Mutating a nanobody against UPF0102 protein A3738_15885

Target, from an unclassified Oleiphilus: MNNKGTKYERLAEKHLLKNGLKLIARNYSCRLGEIDLIMRDHHAIVFVEVRYRKTDTFGSAQESINNPKQAKLVKTALLYMQQHKLFDSTCRFDTVTFDTHECKQPINWIKSAFGAH

Starting nanobody binder, numbered sequentially along the chain: QVQLVESGGGLVQAGGSLRLSCAASGSISNFNFLGWYRQAPGKQRELVAAIVIGGDLMYADSVKGRFTLSRDNAKNTVYLQMNSLKPEDTAVYYCNVFQRGRYWGQGTQVTVSS

Computed backbone of the complex, before any changes:
Amino acid sequence: MNNKGTKYERLAEKHLLKNGLKLIARNYSCRLGEIDLIMRDHHAIVFVEVRYRKTDTFGSAQESINNPKQAKLVKTALLYMQQHKLFDSTCRFDTVTFDTHECKQPINWIKSAFGAH
Amino acid sequence: QVQLVESGGGLVQAGGSLRLSCAASGSISNFNFLGWYRQAPGKQRELVAAIVIGGDLMYADSVKGRFTLSRDNAKNTVYLQMNSLKPEDTAVYYCNVFQRGRYWGQGTQVTVSS
């Protein structure tokens, strides 16, 4: 856990709360992986990956999420839902990305960022 | 939208085998996860086996080495081969896919007698 990662997770949480989501958990961890934020949006359980870039290099942070990382998040979410008896719950996977450029922190929240479009 | 229909359940003696099928009536090519859950009487529904995004397989510890998940893309169908069945495997088995939404089949009963 580093200071920048925690900073952006807190910023992401604040943004999601302002948009009507409710916090369920931060930094859920199990043997299969980790989930940065777990939120509720009405009836849906929302698993959130928070991303940030140190520079404005080509390839935005949302473009850097690859299949192995997506699979790990999905496996962790499946375990979370089973452990908490949420098998009937609707769920989705969102990303919140930040450009870490000084004084400007545009937030890009992509709902349902994995799977079907 | 996807509709799922399970088949292949039934009564079998312990040590026997069954193959469950889940036929989909829509594309299941893009998914977060696709697989099988089961629910025994008085117990919560639990994950049995799944293919997750990217192709990785997951199995419950209780079924590893005995159950095999596979797909037939031409038939748009998912299979669960269940070998060395035990009375503890008795449950209703449900197919589940998560794409944009989460879709369930109606379930198929598997009963394993001792």

Every structure and effect here is computed, and none has experimental confirmation.

1. Q: Are asparagine 32 to arginine and arginine 100 to lysine likely to make the binder stickier? A: No, it is predicted to be far less sticky, so both are dropped. Originally, Asn32 in CDR1 rests on target Phe93, while Arg100 in CDR3 touches target Ala116 and hydrogen-bonds to the His117 backbone. The candidate has no reliable placement, leaving the cause unclear.

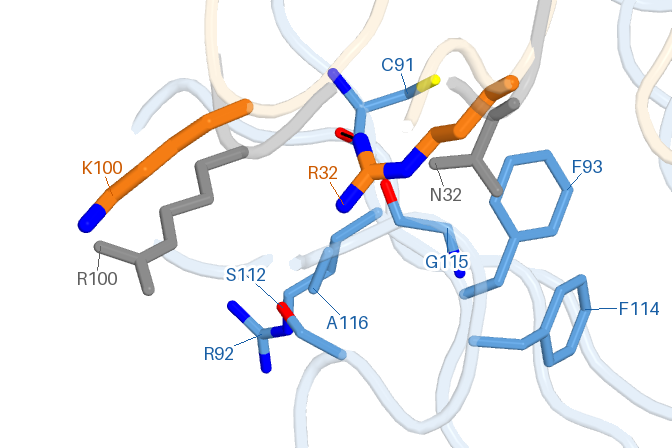
Asparagine 32 to arginine and arginine 100 to lysine near target Phe93 and Ala116, with old side chains gray, new ones orange and target residues blue. Only one of the repeated predictions is pictured each time, with dashes for its possible hydrogen bonds; the text goes by what most predictions agree on, which may be fewer bonds.

2. Q: Consider isoleucine 53 to glutamine and aspartate 56 to valine, both in CDR2. Do they raise, lower or preserve binding? A: They lower predicted binding sharply and are discarded. Ile53 lay against Gln70 and Val74 on the target's helix, and Asp56 formed a salt bridge with its Lys75. No dependable pose emerges; losing a greasy contact and a charge pair could explain that.

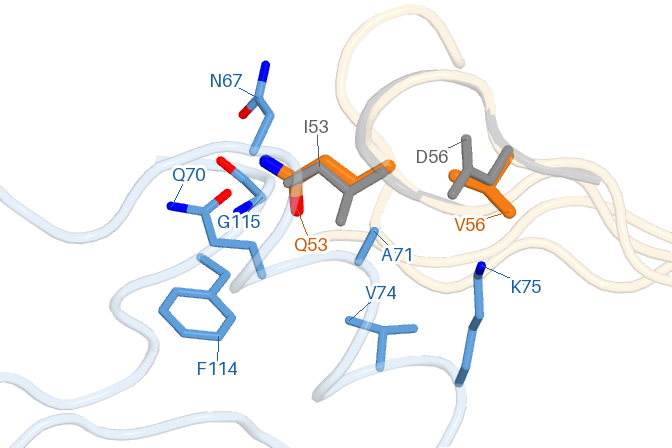
Isoleucine 53 to glutamine and aspartate 56 to valine, overlaid on the earlier pose beside target Gln70, Val74 and Lys75.

3. Q: Should glycine 54 to asparagine with glutamine 99 to isoleucine count as a gain of binding? A: No, the candidate loses predicted binding and is set aside. Gly54 grazed target Asn67, whereas Asn54 meets Ala71. Ile99 touches target Ala116 just as glutamine did. These contacts do not explain the loss.

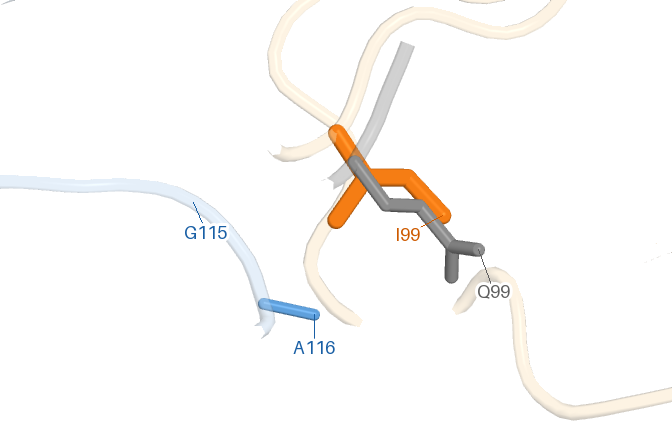
Glutamine 99 to isoleucine beside target Gly115 and Ala116.

4. Q: With aspartate 56 to tryptophan and arginine 100 to leucine, is the binder tighter or looser? A: Looser, as modelled, so neither stays. Trp56 lies on target Pro68 and Ala71 but cannot form the Lys75 salt bridge. Leu100 touches target His117 without the hydrogen bond, and binder Asn32 leaves target Phe93. The added hydrophobic surface apparently fails to repay these losses.

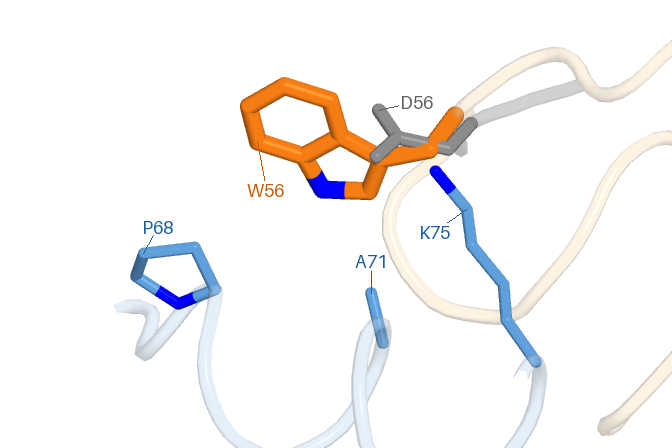
Aspartate 56 to tryptophan near target Pro68, Ala71 and Lys75.

5. Q: What would you expect from glycine 54 to serine and aspartate 56 to proline? A: Expect much weaker binding; the starting design stays. No trustworthy pose is found. Proline removes the charge facing target Lys75, and both mutations may restrict the CDR2 backbone.

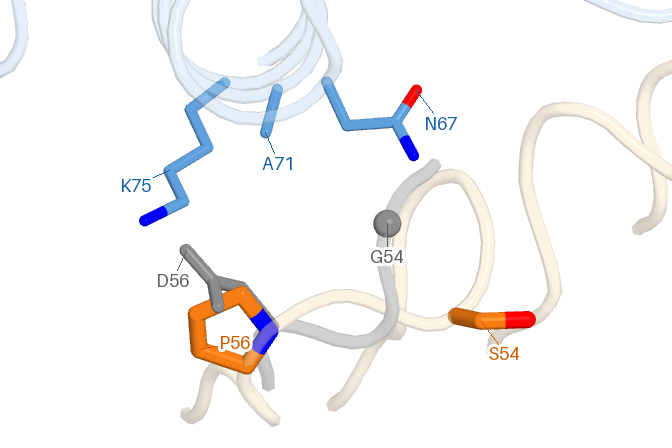
Glycine 54 to serine and aspartate 56 to proline, overlaid on the earlier pose near target Asn67, Ala71 and Lys75.

6. Q: Are asparagine 32 to glutamate and arginine 100 to alanine likely to make the binder stickier? A: No, predicted binding is about unchanged, and neither is kept. Glu32 still rests on target Phe93, while Ala100 gives up target Ala116 and His117. The arginine's contacts seem dispensable, unless the glutamate compensates.

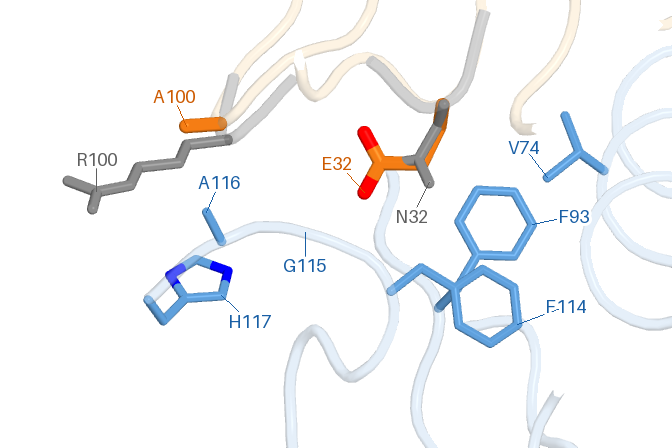
Asparagine 32 to glutamate and arginine 100 to alanine near target Phe93, Ala116 and His117.

7. Q: Consider aspartate 56 to glutamate and phenylalanine 98 to leucine. Do they raise, lower or preserve binding? A: They raise predicted binding, giving a new best design so far. Glu56 retains the salt bridge to target Lys75, and Leu98 in CDR3 retains the target's strand residues Cys91 and Phe93. Binder Phe33 now also reaches target Met81, perhaps because the smaller leucine lets the surfaces settle together.

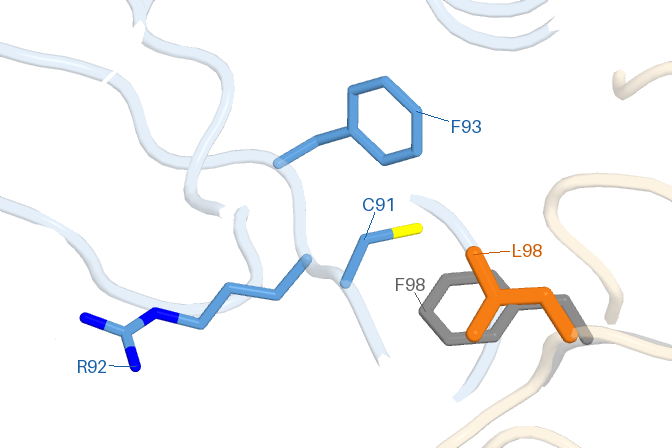
Phenylalanine 98 to leucine beside target Cys91 and Phe93.

8. Q: Should glutamate 56 to aspartate with methionine 58 to leucine count as a gain of binding? A: Yes, predicted binding improves, and both carry forward. The restored Asp56 pairs with target Lys75 and touches Ala71. Leu58 in CDR2 adds target Leu78 to methionine's Lys75 contact, plausibly a good hydrophobic match. Binder Phe33 and Trp104 gain target Cys91 and Asp88 respectively, though binder Ile53 loses Val74.

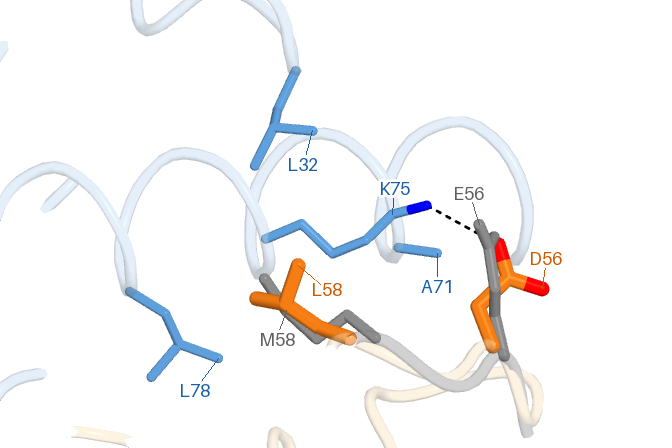
Methionine 58 to leucine and glutamate 56 to aspartate near target Ala71, Lys75 and Leu78.

9. Q: Against the best design so far, is asparagine 32 to leucine with glycine 101 to serine tighter or looser? A: Looser in the prediction, so both are dropped. Leu32 keeps target Phe93 and Phe114 but lacks the hydrogen bond Asn32 by now makes to the Phe114 backbone. Neither residue at 101 holds a lasting contact. Binder Ile53 regains target Val74, but binder Phe33 loses Val74, Met81 and Cys91, which may matter more.

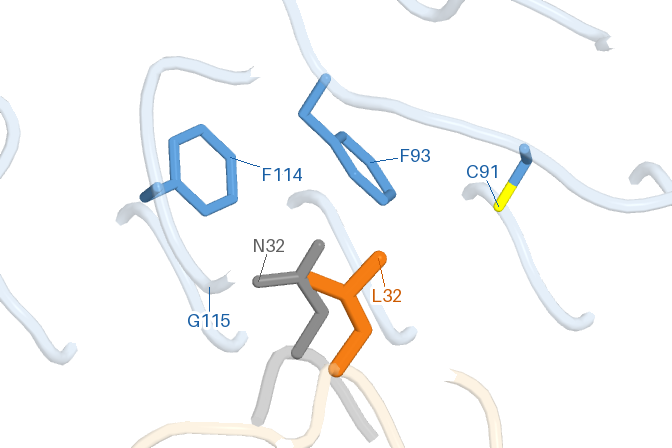
Asparagine 32 to leucine beside target Phe93 and Phe114.

10. Q: What would you expect from asparagine 32 to leucine, leucine 98 to glutamine and glutamine 99 to leucine? A: Expect stronger binding; this becomes the best design so far. Leu32 again forfeits the hydrogen bond but spreads over target Phe93, Phe114 and Gly115. Gln98 gives up target Phe93 and hydrogen-bonds to Thr90 and the Cys91 backbone, which leucine's side chain cannot do. Leu99 only brushes target Ala116, while binder Asn30 gains a backbone hydrogen bond there. The new polar contacts may drive the gain, though no mutation is isolated.

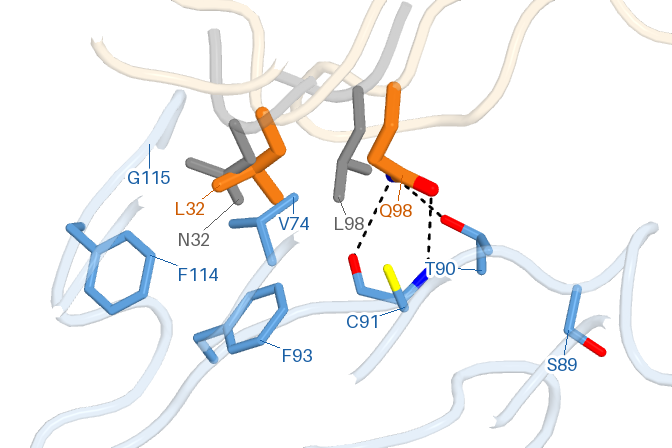
Asparagine 32 to leucine and leucine 98 to glutamine near target Thr90, Cys91, Phe93 and Phe114.

11. Q: Are leucine 32 to valine and phenylalanine 33 to asparagine likely to make the binder stickier? A: No, it is predicted to be less sticky, and neither stays. Val32 trades target Gly115 for Val74. Asn33 keeps target Val74 and Leu78 but loses Met81 and Cys91. A small polar side chain probably cannot span helix and strand as the ring does.

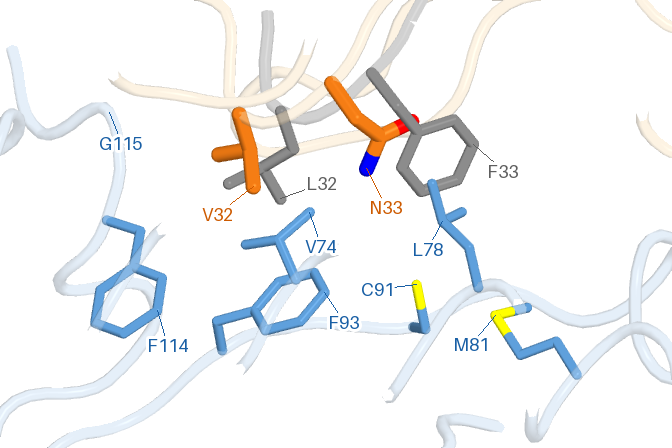
Leucine 32 to valine and phenylalanine 33 to asparagine near target Val74, Leu78, Met81 and Cys91.

12. Q: Consider asparagine 30 to glycine and leucine 99 to arginine. Do they raise, lower or preserve binding? A: They roughly preserve predicted binding and are not adopted. Gly30 loses its packing against target Ala116 but keeps the backbone hydrogen bond, which needs no side chain. Arg99 leans on Ala116 more than leucine did, possibly compensating.

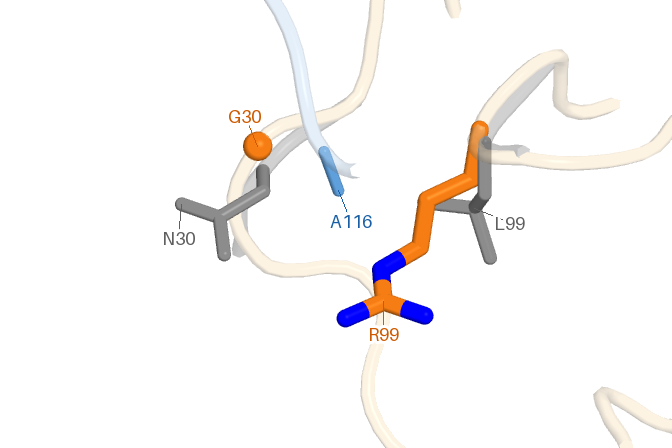
Asparagine 30 to glycine and leucine 99 to arginine beside target Ala116.

13. Q: Should leucine 32 to threonine with glutamine 98 to tyrosine count as a gain of binding? A: No, predicted binding falls, and both are discarded. Thr32 keeps target Phe93 and gains Val74 but leaves Phe114 and Gly115. Tyr98 retains the hydrogen bond to the target's Cys91 backbone but loses the one to Thr90. Either loss could contribute.

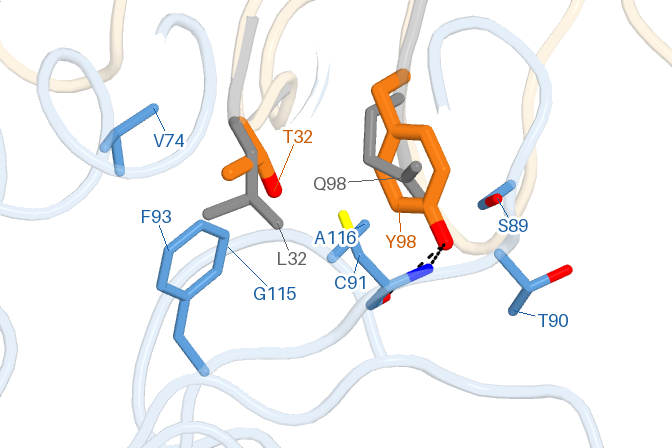
Leucine 32 to threonine and glutamine 98 to tyrosine near target Thr90, Cys91 and Phe93.

14. Q: With serine 29 to aspartate, leucine 58 to methionine and glycine 101 to serine, is the binder tighter or looser? A: Neither; predicted affinity about matches the best design so far, which stays. Position 29 remains without steady contact, and 101 still skims target Thr90. Met58 covers target Lys75 and Leu78 as leucine does, suggesting that either hydrophobic chain serves.

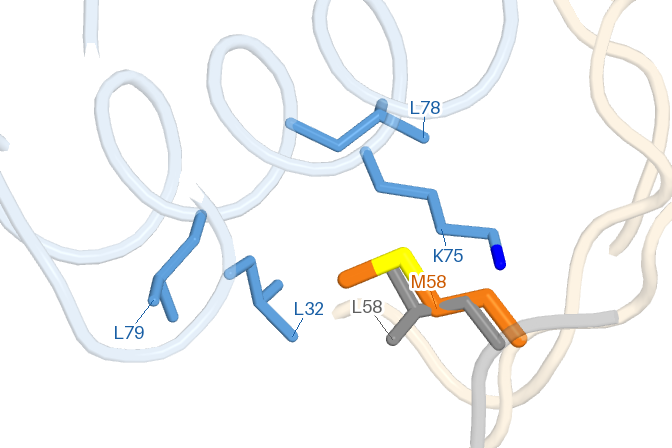
Leucine 58 to methionine beside target Lys75 and Leu78.

15. Q: What would you expect from leucine 32 to alanine, isoleucine 53 to valine and aspartate 56 to threonine? A: Expect much weaker binding; none is kept. Ala32 reaches only target Phe93, Val53 loses isoleucine's contact with target Phe114, and neutral Thr56 cannot form the Lys75 salt bridge. Binder Gln98 also releases target Thr90. Shorter side chains and the lost charge probably loosen the fit together.

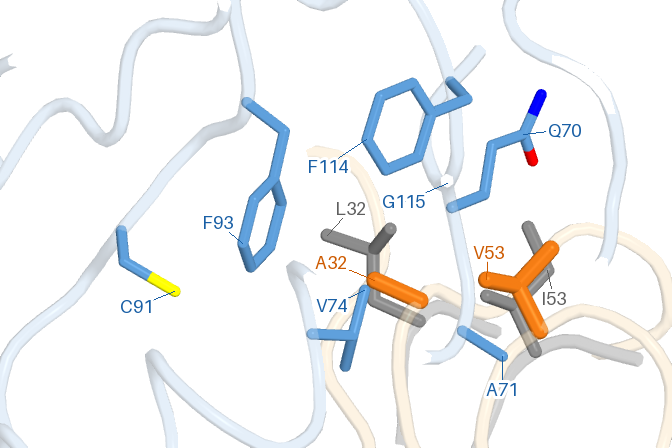
Isoleucine 53 to valine and leucine 32 to alanine near target Val74, Phe93 and Phe114.

16. Q: Are leucine 32 to threonine, isoleucine 53 to phenylalanine and arginine 102 to glutamine likely to make the binder stickier? A: No, it is predicted to be far less sticky, and all are dropped. Thr32 gains a hydrogen bond to the target's Ala116 backbone but loses Phe114. Phe53 keeps only target Gln70, leaving Val74 and Phe114, so the ring may fit poorly. Gln102 preserves arginine's hydrogen bonds to the backbone of target Phe87 and Ser89, but shifts from Thr90 to Asp88.

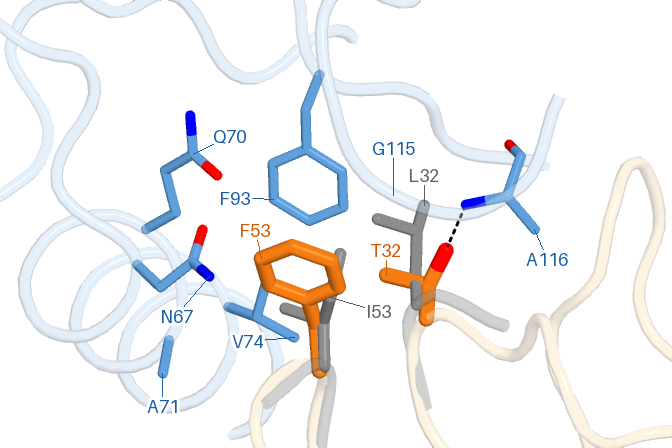
Leucine 32 to threonine and isoleucine 53 to phenylalanine near target Gln70, Val74, Phe93 and Ala116.

17. Q: Consider valine 52 to threonine and isoleucine 53 to valine. Do they raise, lower or preserve binding? A: They lower predicted binding greatly and are set aside. Thr52 keeps target Lys75 but loses Ala71 and Val74, while Val53 exchanges target Gln70, Val74 and Phe114 for Ala71. Binder Asn30 also leaves target Ala116. A hydroxyl and a shorter chain seem ill suited to this hydrophobic patch.

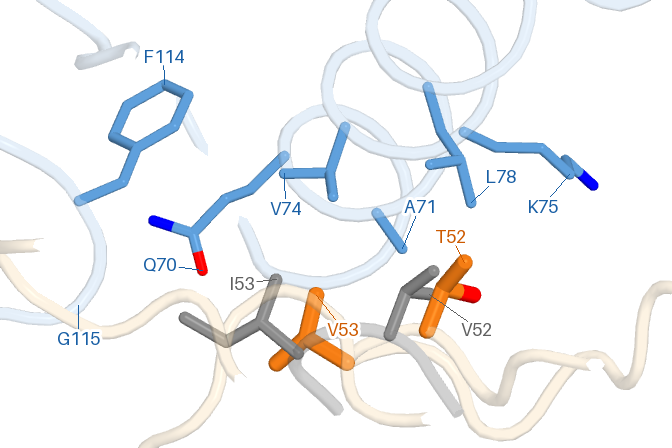
Valine 52 to threonine and isoleucine 53 to valine near target Ala71, Val74, Lys75 and Phe114.

18. Q: Should phenylalanine 33 to asparagine with isoleucine 53 to proline count as a gain of binding? A: No, the predicted loss is large, and neither is kept. Asn33 holds only target Leu78, abandoning Val74, Met81 and Cys91. Pro53 retains target Gln70 and Val74 but misses Phe114. Thinner hydrophobic coverage is the likely cause.

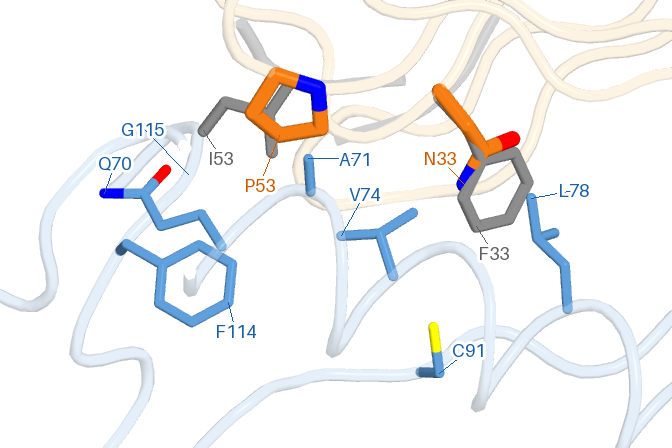
Isoleucine 53 to proline and phenylalanine 33 to asparagine near target Val74, Leu78, Cys91 and Phe114.

The overall best is candidate 10, predicted to bind far better than the start. It carries asparagine 32 to leucine, methionine 58 to leucine, phenylalanine 98 to glutamine and glutamine 99 to leucine.

Final sequence: QVQLVESGGGLVQAGGSLRLSCAASGSISNFLFLGWYRQAPGKQRELVAAIVIGGDLLYADSVKGRFTLSRDNAKNTVYLQMNSLKPEDTAVYYCNVQLRGRYWGQGTQVTVSS

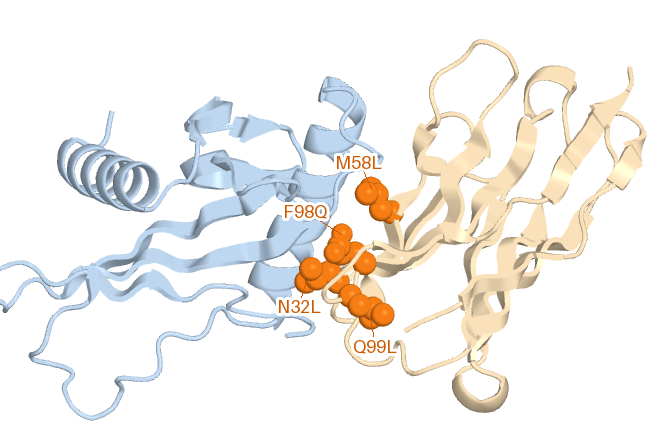
The final complex, with the target pale blue, the binder pale orange and side chains differing from the start as orange spheres.

Against the target's helix, the predictions favor hydrophobic binder residues: Phe33 spanning Val74, Leu78, Met81 and the strand's Cys91, Val52 and Ile53 around Val74, and leucine or methionine at 58. They also favor aspartate or glutamate at 56, opposite target Lys75. Binder Leu32 covers target Phe93 and Phe114, though it helps only in some company. Along target Phe87 to Cys91, the favored design places hydrogen bonds from binder Gln98 and Arg102, with framework Gln44, Arg45 and Trp104 resting on Phe87. Binder positions 29, 30 and 99 to 101 look more tolerant.

The predictions disfavor removing the charge at 56, replacing Ile53, putting polar residues at 33 or 52, and shrinking Leu32. Because mutations always come in groups here, each preference is an inference.